Redesigning a nanobody against a stress-response A/B barrel protein

The target is a stress-response A/B barrel domain-containing protein from Agaricomycetes: MSTTSADPAISRFLGFKFKEGTTDEQKANAVKGLFKLYEDLARYVNQGPVGGKSLAQGPSRRFDYMFTVEFKNAAARDAFSASPEHEGGKTRLAPIVEDVLAYDYVKEEYGF

The starting nanobody, numbered sequentially along its chain: QVKLEESGGGLVQAGGSLRLSCAASGSISSIHTMGWFRQAPGKEREFVADIYFSDDTTYYADSVKGRFTIYRDNYKNTVYLQMNSLKPEDTAVYYCNAWDRARRADYWGQGTQVTVSS

A model of the two together, with the target as the first chain:
């Protein structure tokens, strides 16, 4: 595959699992904080966060909220992650978040 | 187009202060963020501070927290960096940056030299 001088956008799938006993108000504030973080760092972001509360049931339910994001490229994703804005966001969430899922990928075109 | 004009750099002794200014002009109605980066010889350009035009929220690199303050003029599209308790390690070319939301583009000033002598 040619990756010539193109610097592809990076897609991210995010999931959040909140600790037992986290109130609905705390969850709503966490989501508001997530949206503010991405608005402040919009220079690195093509799209998102787009998502919401999981509809999963039974044993497949692992995360409470899920979102998709697209970064401009790998350098933008790295600058986002290294920013003091992002560190502040992590600090605010740490007391109420049990687990975070974050998978990064490049969207691929399948000819079928 | 956005144009950025920096001023206020110079030579100062350690422990001293300087104030950098960056005036934005041109098509500036969609500026989302302005801030400062710096580059010392042989090093990568690094983030110093930024300010968000929506609510004046500010952020700082750890190396300058408590010593540097970024703020903007209420009327003019000018951003200032007050640098106090300067150290020789603060010596660098300081670049003003603006990010324009509508154009999704960065604009950079030409840079202003700050030299802190021990």
């Amino acid at each position: 595959m040619s990756t010539t001088s193109a610097d592809p956008a990076i897609s991210r799938f995010l999931g959040f699992k909140f600790k037992e006993g986290t109130t609905d108000e705390q969850k709503a504030n966490a989501v508001k904080g997530l949206f503010k973080l991405y608005e402040d760092l919009a220079r690195y972001v093509n799209q998102g966060p787009v998502g919401g509360k999981s509809l999963a049931q039974g044993p497949s339910r692992r995360f409470d909220y899920m979102f998709t994001v697209e970064f401009k490229n790998a350098a933008a994703r790295d600058a986002f992650s290294a920013s003091p804005e992002h560190e502040g966001g992590k600090t605010r969430l740490a007391p109420i978040v049990e687990d975070v899922l974050a998978y990064d990928y490049v969207k691929e075109e399948y000819g079928f | 187009q956005v144009k950025l004009e920096e001023s206020g750099g110079g030579l100062v002794q350690a422990g001293g202060s300087l104030r950098l200014s960056c005036a934005a002009s041109g098509s500036i109605s969609s500026i989302h963020t302005m801030g400062w980066f710096r580059q010392a010889p042989g090093k990568e350009r690094e983030f110093v501070a930024d300010i968000y035009f929506s609510d004046d929220t500010t952020y700082y690199a750890d190396s300058v927290k408590g010593r540097f303050t970024i703020y903007r003029d209420n009327y003019k599209n000018t951003v200032y960096l007050q640098m106090n308790s300067l150290k020789p390690e603060d010596t660098a070319v300081y670049y003003c940056n603006a990010w324009d939301r509508a154009r999704r583009a960065d604009y950079w000033g030409q840079g202003t030299q700050v030299t802190v002598s021990s």

Every structure and binding outcome here comes from computation, with nothing measured in the lab.

What happens with Y59E and N97W together? The nanobody's Tyr59, in CDR2, rests against the target's Pro84 and Glu85, while Asn97, in CDR3, hydrogen-bonds to the target's Arg43. Predicted affinity is much lower, and no reliable binding orientation emerges. Glutamate may repel Glu85, or tryptophan may be too bulky.

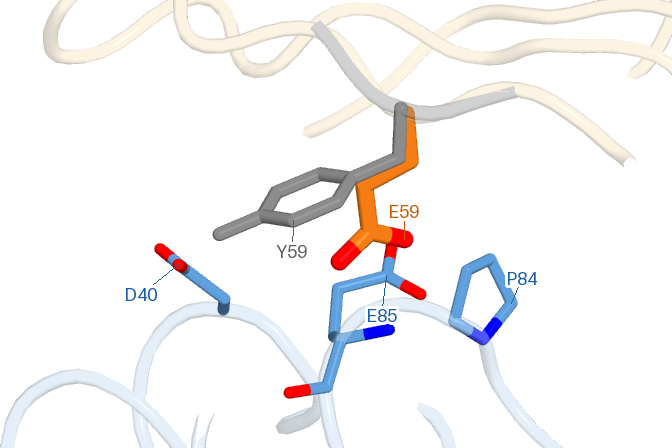
Y59E overlaid on the earlier pose, with the old side chain gray, the new one orange, and target Asp40, Pro84 and Glu85 blue. Throughout, dashed lines are the polar contacts of just the one model drawn; the description keeps to bonds found in a majority of the models.

How does Y59L fare alone? It replaces the ring beside the target's Pro84 and Glu85 with a branched hydrocarbon. The predicted loss is large, and the docking is uncertain. Hydrophobicity alone apparently cannot substitute for tyrosine here.

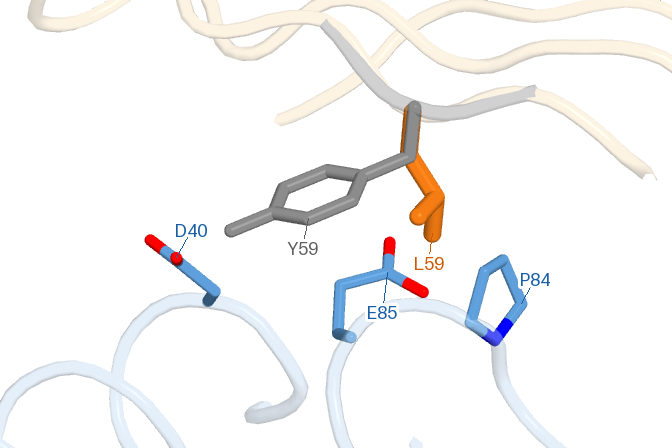
Y59L overlaid on the earlier pose, near target Asp40, Pro84 and Glu85.

What about D50N with R104Q? Asp50, in CDR2, sits near the target's likewise negative Glu85, and Arg104, in CDR3, hydrogen-bonds to the backbone of target Ala42 and Val45. The pair is expected to enhance affinity, and this design becomes the current lead. Asn50 now hydrogen-bonds to Glu85, and Gln104 to the target's Lys72. Trading charge repulsion for a hydrogen bond plausibly helps, though either mutation could be responsible.

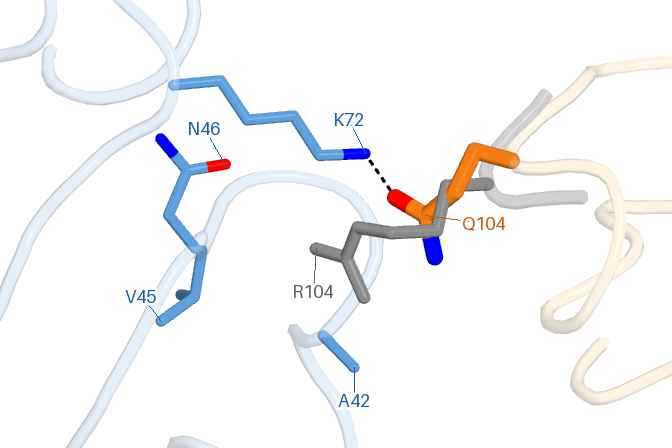
R104Q with target Ala42, Val45, Asn46 and Lys72.

What do Y52N and Y59L do to this lead? Tyr52, in CDR2, lies against the target's Asp40 and Glu85 and hydrogen-bonds to the latter, while Tyr59 meets Pro84 and Glu85. Predicted affinity falls sharply, with no dependable model of the complex. Y59L was already damaging alone, so this says little about Asn52.

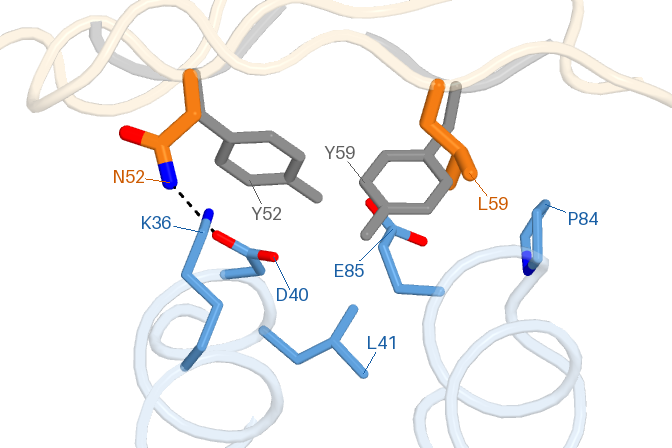
Y59L and Y52N with target Lys36, Asp40, Leu41, Pro84 and Glu85.

And tyrosines in two places, N50Y and R101Y? Asn50 bonds to the target's Glu85, and Arg101, in CDR3, forms a salt bridge with the target's Glu39. This design brings a large predicted loss and cannot be placed with confidence. Losing the charge pair may be to blame, as may crowding at position 50.

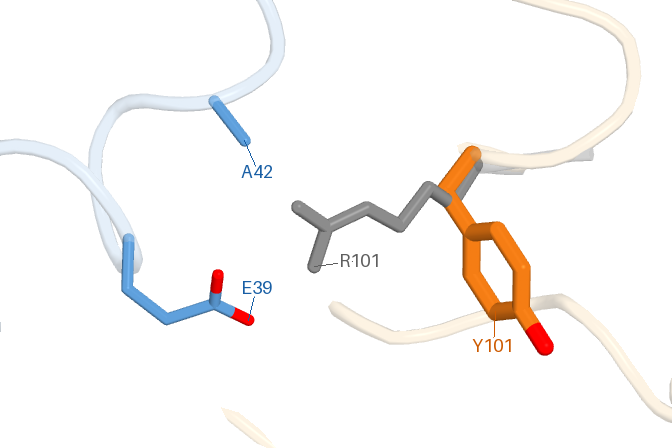
R101Y overlaid on the earlier pose, near target Glu39 and Ala42.

What comes of H32L plus N97Y? His32, in CDR1, hydrogen-bonds to the backbone of target Glu39 and touches Asp40, while Asn97 bonds to target Arg43. The mutations are expected to reduce affinity greatly, and the binding mode is unresolved. Leucine cannot make histidine's hydrogen bond and tyrosine needs more room than asparagine, so both are suspects.

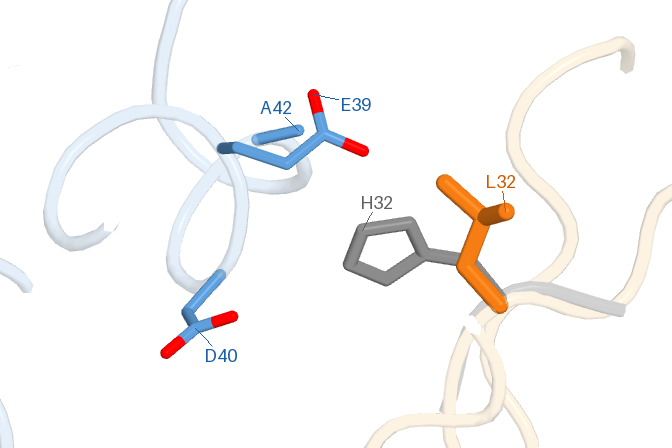
H32L overlaid on the earlier pose, near target Glu39, Asp40 and Ala42.

How do Y52G and R101H combine? Tyr52 covers the target's Asp40 and Glu85, and Arg101 pairs with its Glu39. Predicted affinity is far lower, without a trustworthy pose. Glycine removes the side chain and histidine is mostly uncharged, so either contact could be the costly omission.

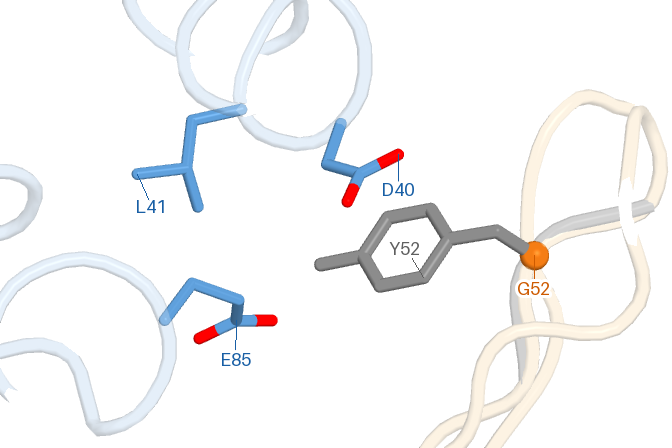
Y52G overlaid on the earlier pose, near target Asp40, Leu41 and Glu85.

Next, what of Y59I with N97S? These alter the ring beside the target's Pro84 and Glu85 and the amide bonded to its Arg43. A steep predicted loss follows, and the nanobody finds no convincing position. Isoleucine may share leucine's shortcomings, though serine could contribute.

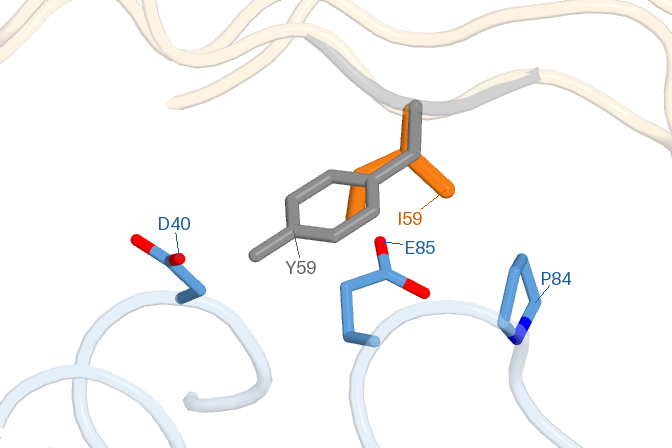
Y59I overlaid on the earlier pose, near target Asp40, Pro84 and Glu85.

What if N97S comes with Y59H instead? The same Tyr59 and Asn97 contacts are at stake. Predicted affinity is essentially unchanged, and the current lead stays. His59 touches the target's Glu85, while Ser97 has no steady partner. The nanobody's framework Phe47 also loses target Pro84, and Asn50 loses its bond to Glu85, so the contacts do not explain the even result. Still, only position 59 differs from the previous design, suggesting that a flat ring with a polar group suits this spot.

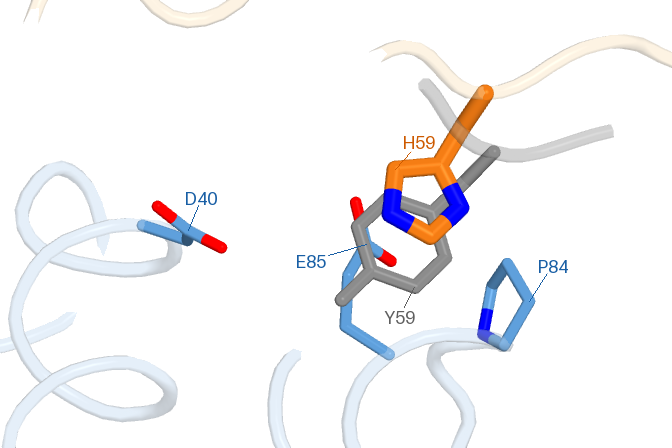
Y59H with target Asp40, Pro84 and Glu85.

What is the effect of D106A? Asp106, in CDR3, forms a salt bridge with the target's Arg43. Alanine is expected to reduce affinity severely, and it leaves the pose in doubt. A methyl group cannot balance arginine's charge, so the bridge is probably an anchor.

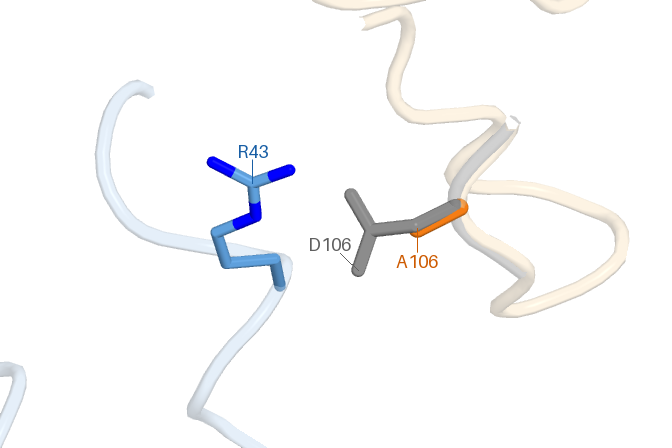
D106A overlaid on the earlier pose, near target Arg43.

How does R101H behave by itself? Arg101 supplies the positive partner for the target's Glu39. The result is a large predicted loss with no settled orientation. Histidine likely lacks the reach and dependable charge, and this mutation could account for the earlier outcome with Y52G.

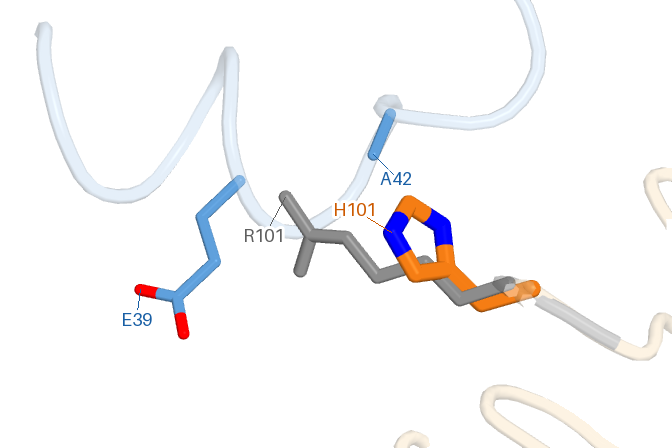
R101H with target Glu39 and Ala42.

What does Y52M do? Tyr52 contacts the target's Asp40 and Glu85, with a hydrogen bond to Glu85. Predicted affinity is much higher, making this the current lead, with Asn50 and Gln104 retained. Met52 touches Asp40 but leaves Glu85, while the nanobody's Tyr59 gains both close contact and a hydrogen bond with Asp40. The slimmer, flexible methionine may make room for that neighboring tyrosine.

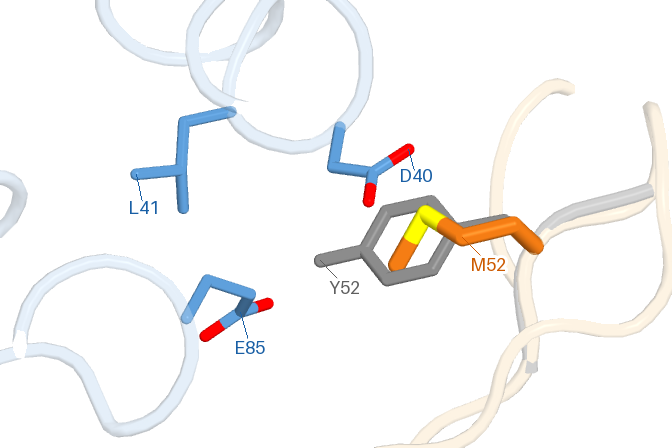
Y52M with target Asp40, Leu41 and Glu85.

Where do Q104M and D106E take the design? Gln104 hydrogen-bonds to the target's Lys72, and Asp106 pairs with its Arg43. Predicted affinity drops far below the lead's, and the complex is poorly defined. Methionine gives up the amide, and glutamate's extra length may misplace the charge, but these effects cannot be separated.

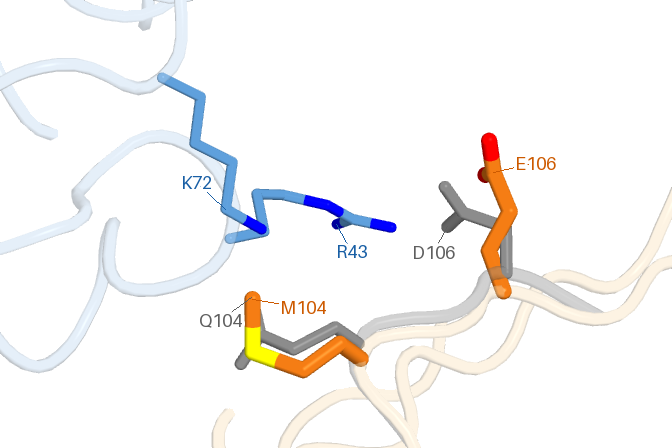
Q104M and D106E overlaid on the earlier pose, near target Arg43 and Lys72.

What about R101Y alone? Again the mutation replaces the arginine paired with the target's Glu39. It is expected to reduce affinity markedly, and no reliable pose is found. Tyrosine and histidine now point to the same inference, that a largely neutral ring cannot replace this salt bridge.

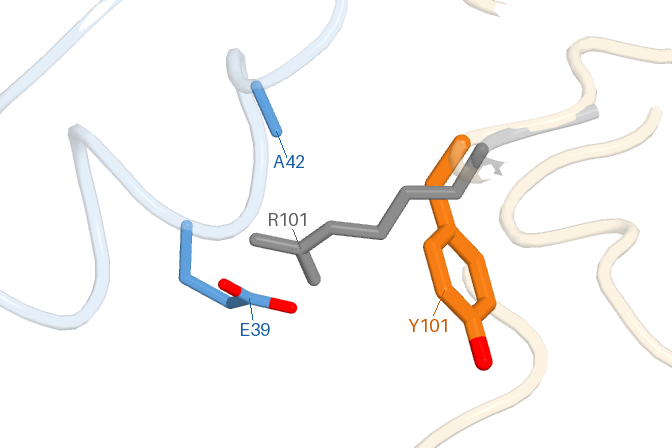
R101Y overlaid on the earlier pose, near target Glu39 and Ala42.

How do M52F and R101K fare? Met52 lies against the target's Asp40, and Arg101 bridges to its Glu39. Together they give a large predicted loss. Lys101 keeps the salt bridge and Phe52 touches both Asp40 and Glu85, but Tyr59 loses its hold on Asp40. A ring at position 52 may again obstruct Tyr59, although lysine could also carry a cost.

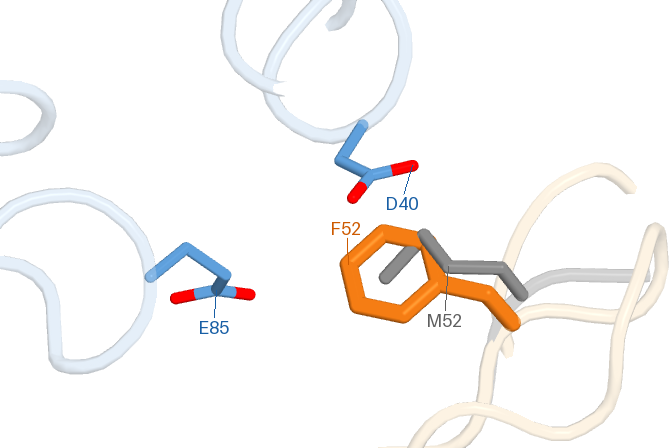
M52F with target Asp40 and Glu85.

Does S54A make a difference? Ser54, in CDR2, only grazes the target's Lys36. Predicted affinity holds about level, so the mutation is not carried forward. Ala54 makes no lasting target contact, suggesting that the hydroxyl contributed little.

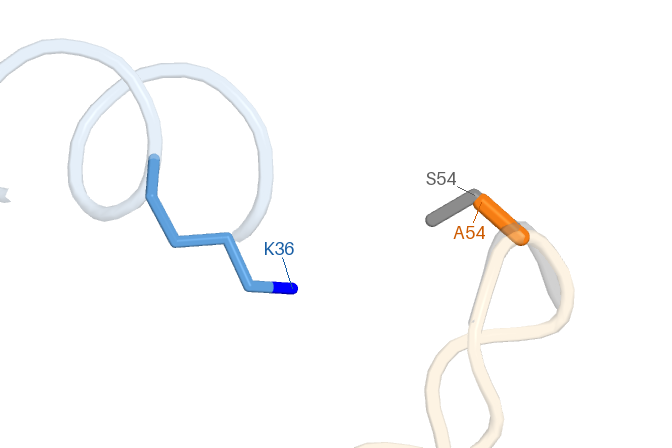
S54A with target Lys36.

The best design overall carries D50N, Y52M and R104Q. Its predicted affinity is much higher than the starting nanobody's, and its interface is modelled with moderate confidence.

Its sequence is: QVKLEESGGGLVQAGGSLRLSCAASGSISSIHTMGWFRQAPGKEREFVANIMFSDDTTYYADSVKGRFTIYRDNYKNTVYLQMNSLKPEDTAVYYCNAWDRARQADYWGQGTQVTVSS

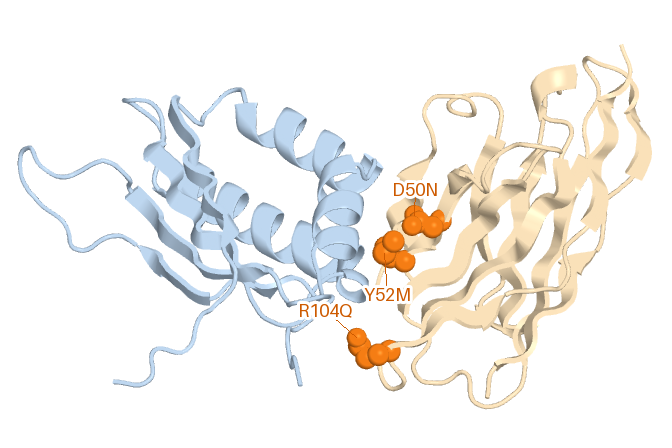
The final complex, with the target pale blue, the nanobody pale orange, and side chains that differ from the start as orange spheres.

For this target, the predictions favor well-placed opposite charges: nanobody Arg101 against target Glu39, and nanobody Asp106 against target Arg43. Around the target's Asp40 and Glu85, they favor flexible methionine at position 52 beside a polar ring at 59, with tyrosine in the best design. Neutral amides at 50 and 104, facing target Glu85 and Lys72, are favored as a pair.

Other modelled contacts were never tested in isolation. The nanobody's His32 meets target Glu39 and Asp40, Phe47 meets Pro84, Asp55 and Thr57 engage Lys36, Asn97 bonds to Arg43, and Trp99 lies against Ala42 and Arg43. Position 54 appears to tolerate alanine. The predictions argue against branched hydrocarbons at 59, histidine or tyrosine at 101, removing the acid at 106, and returning to a bulky ring at 52.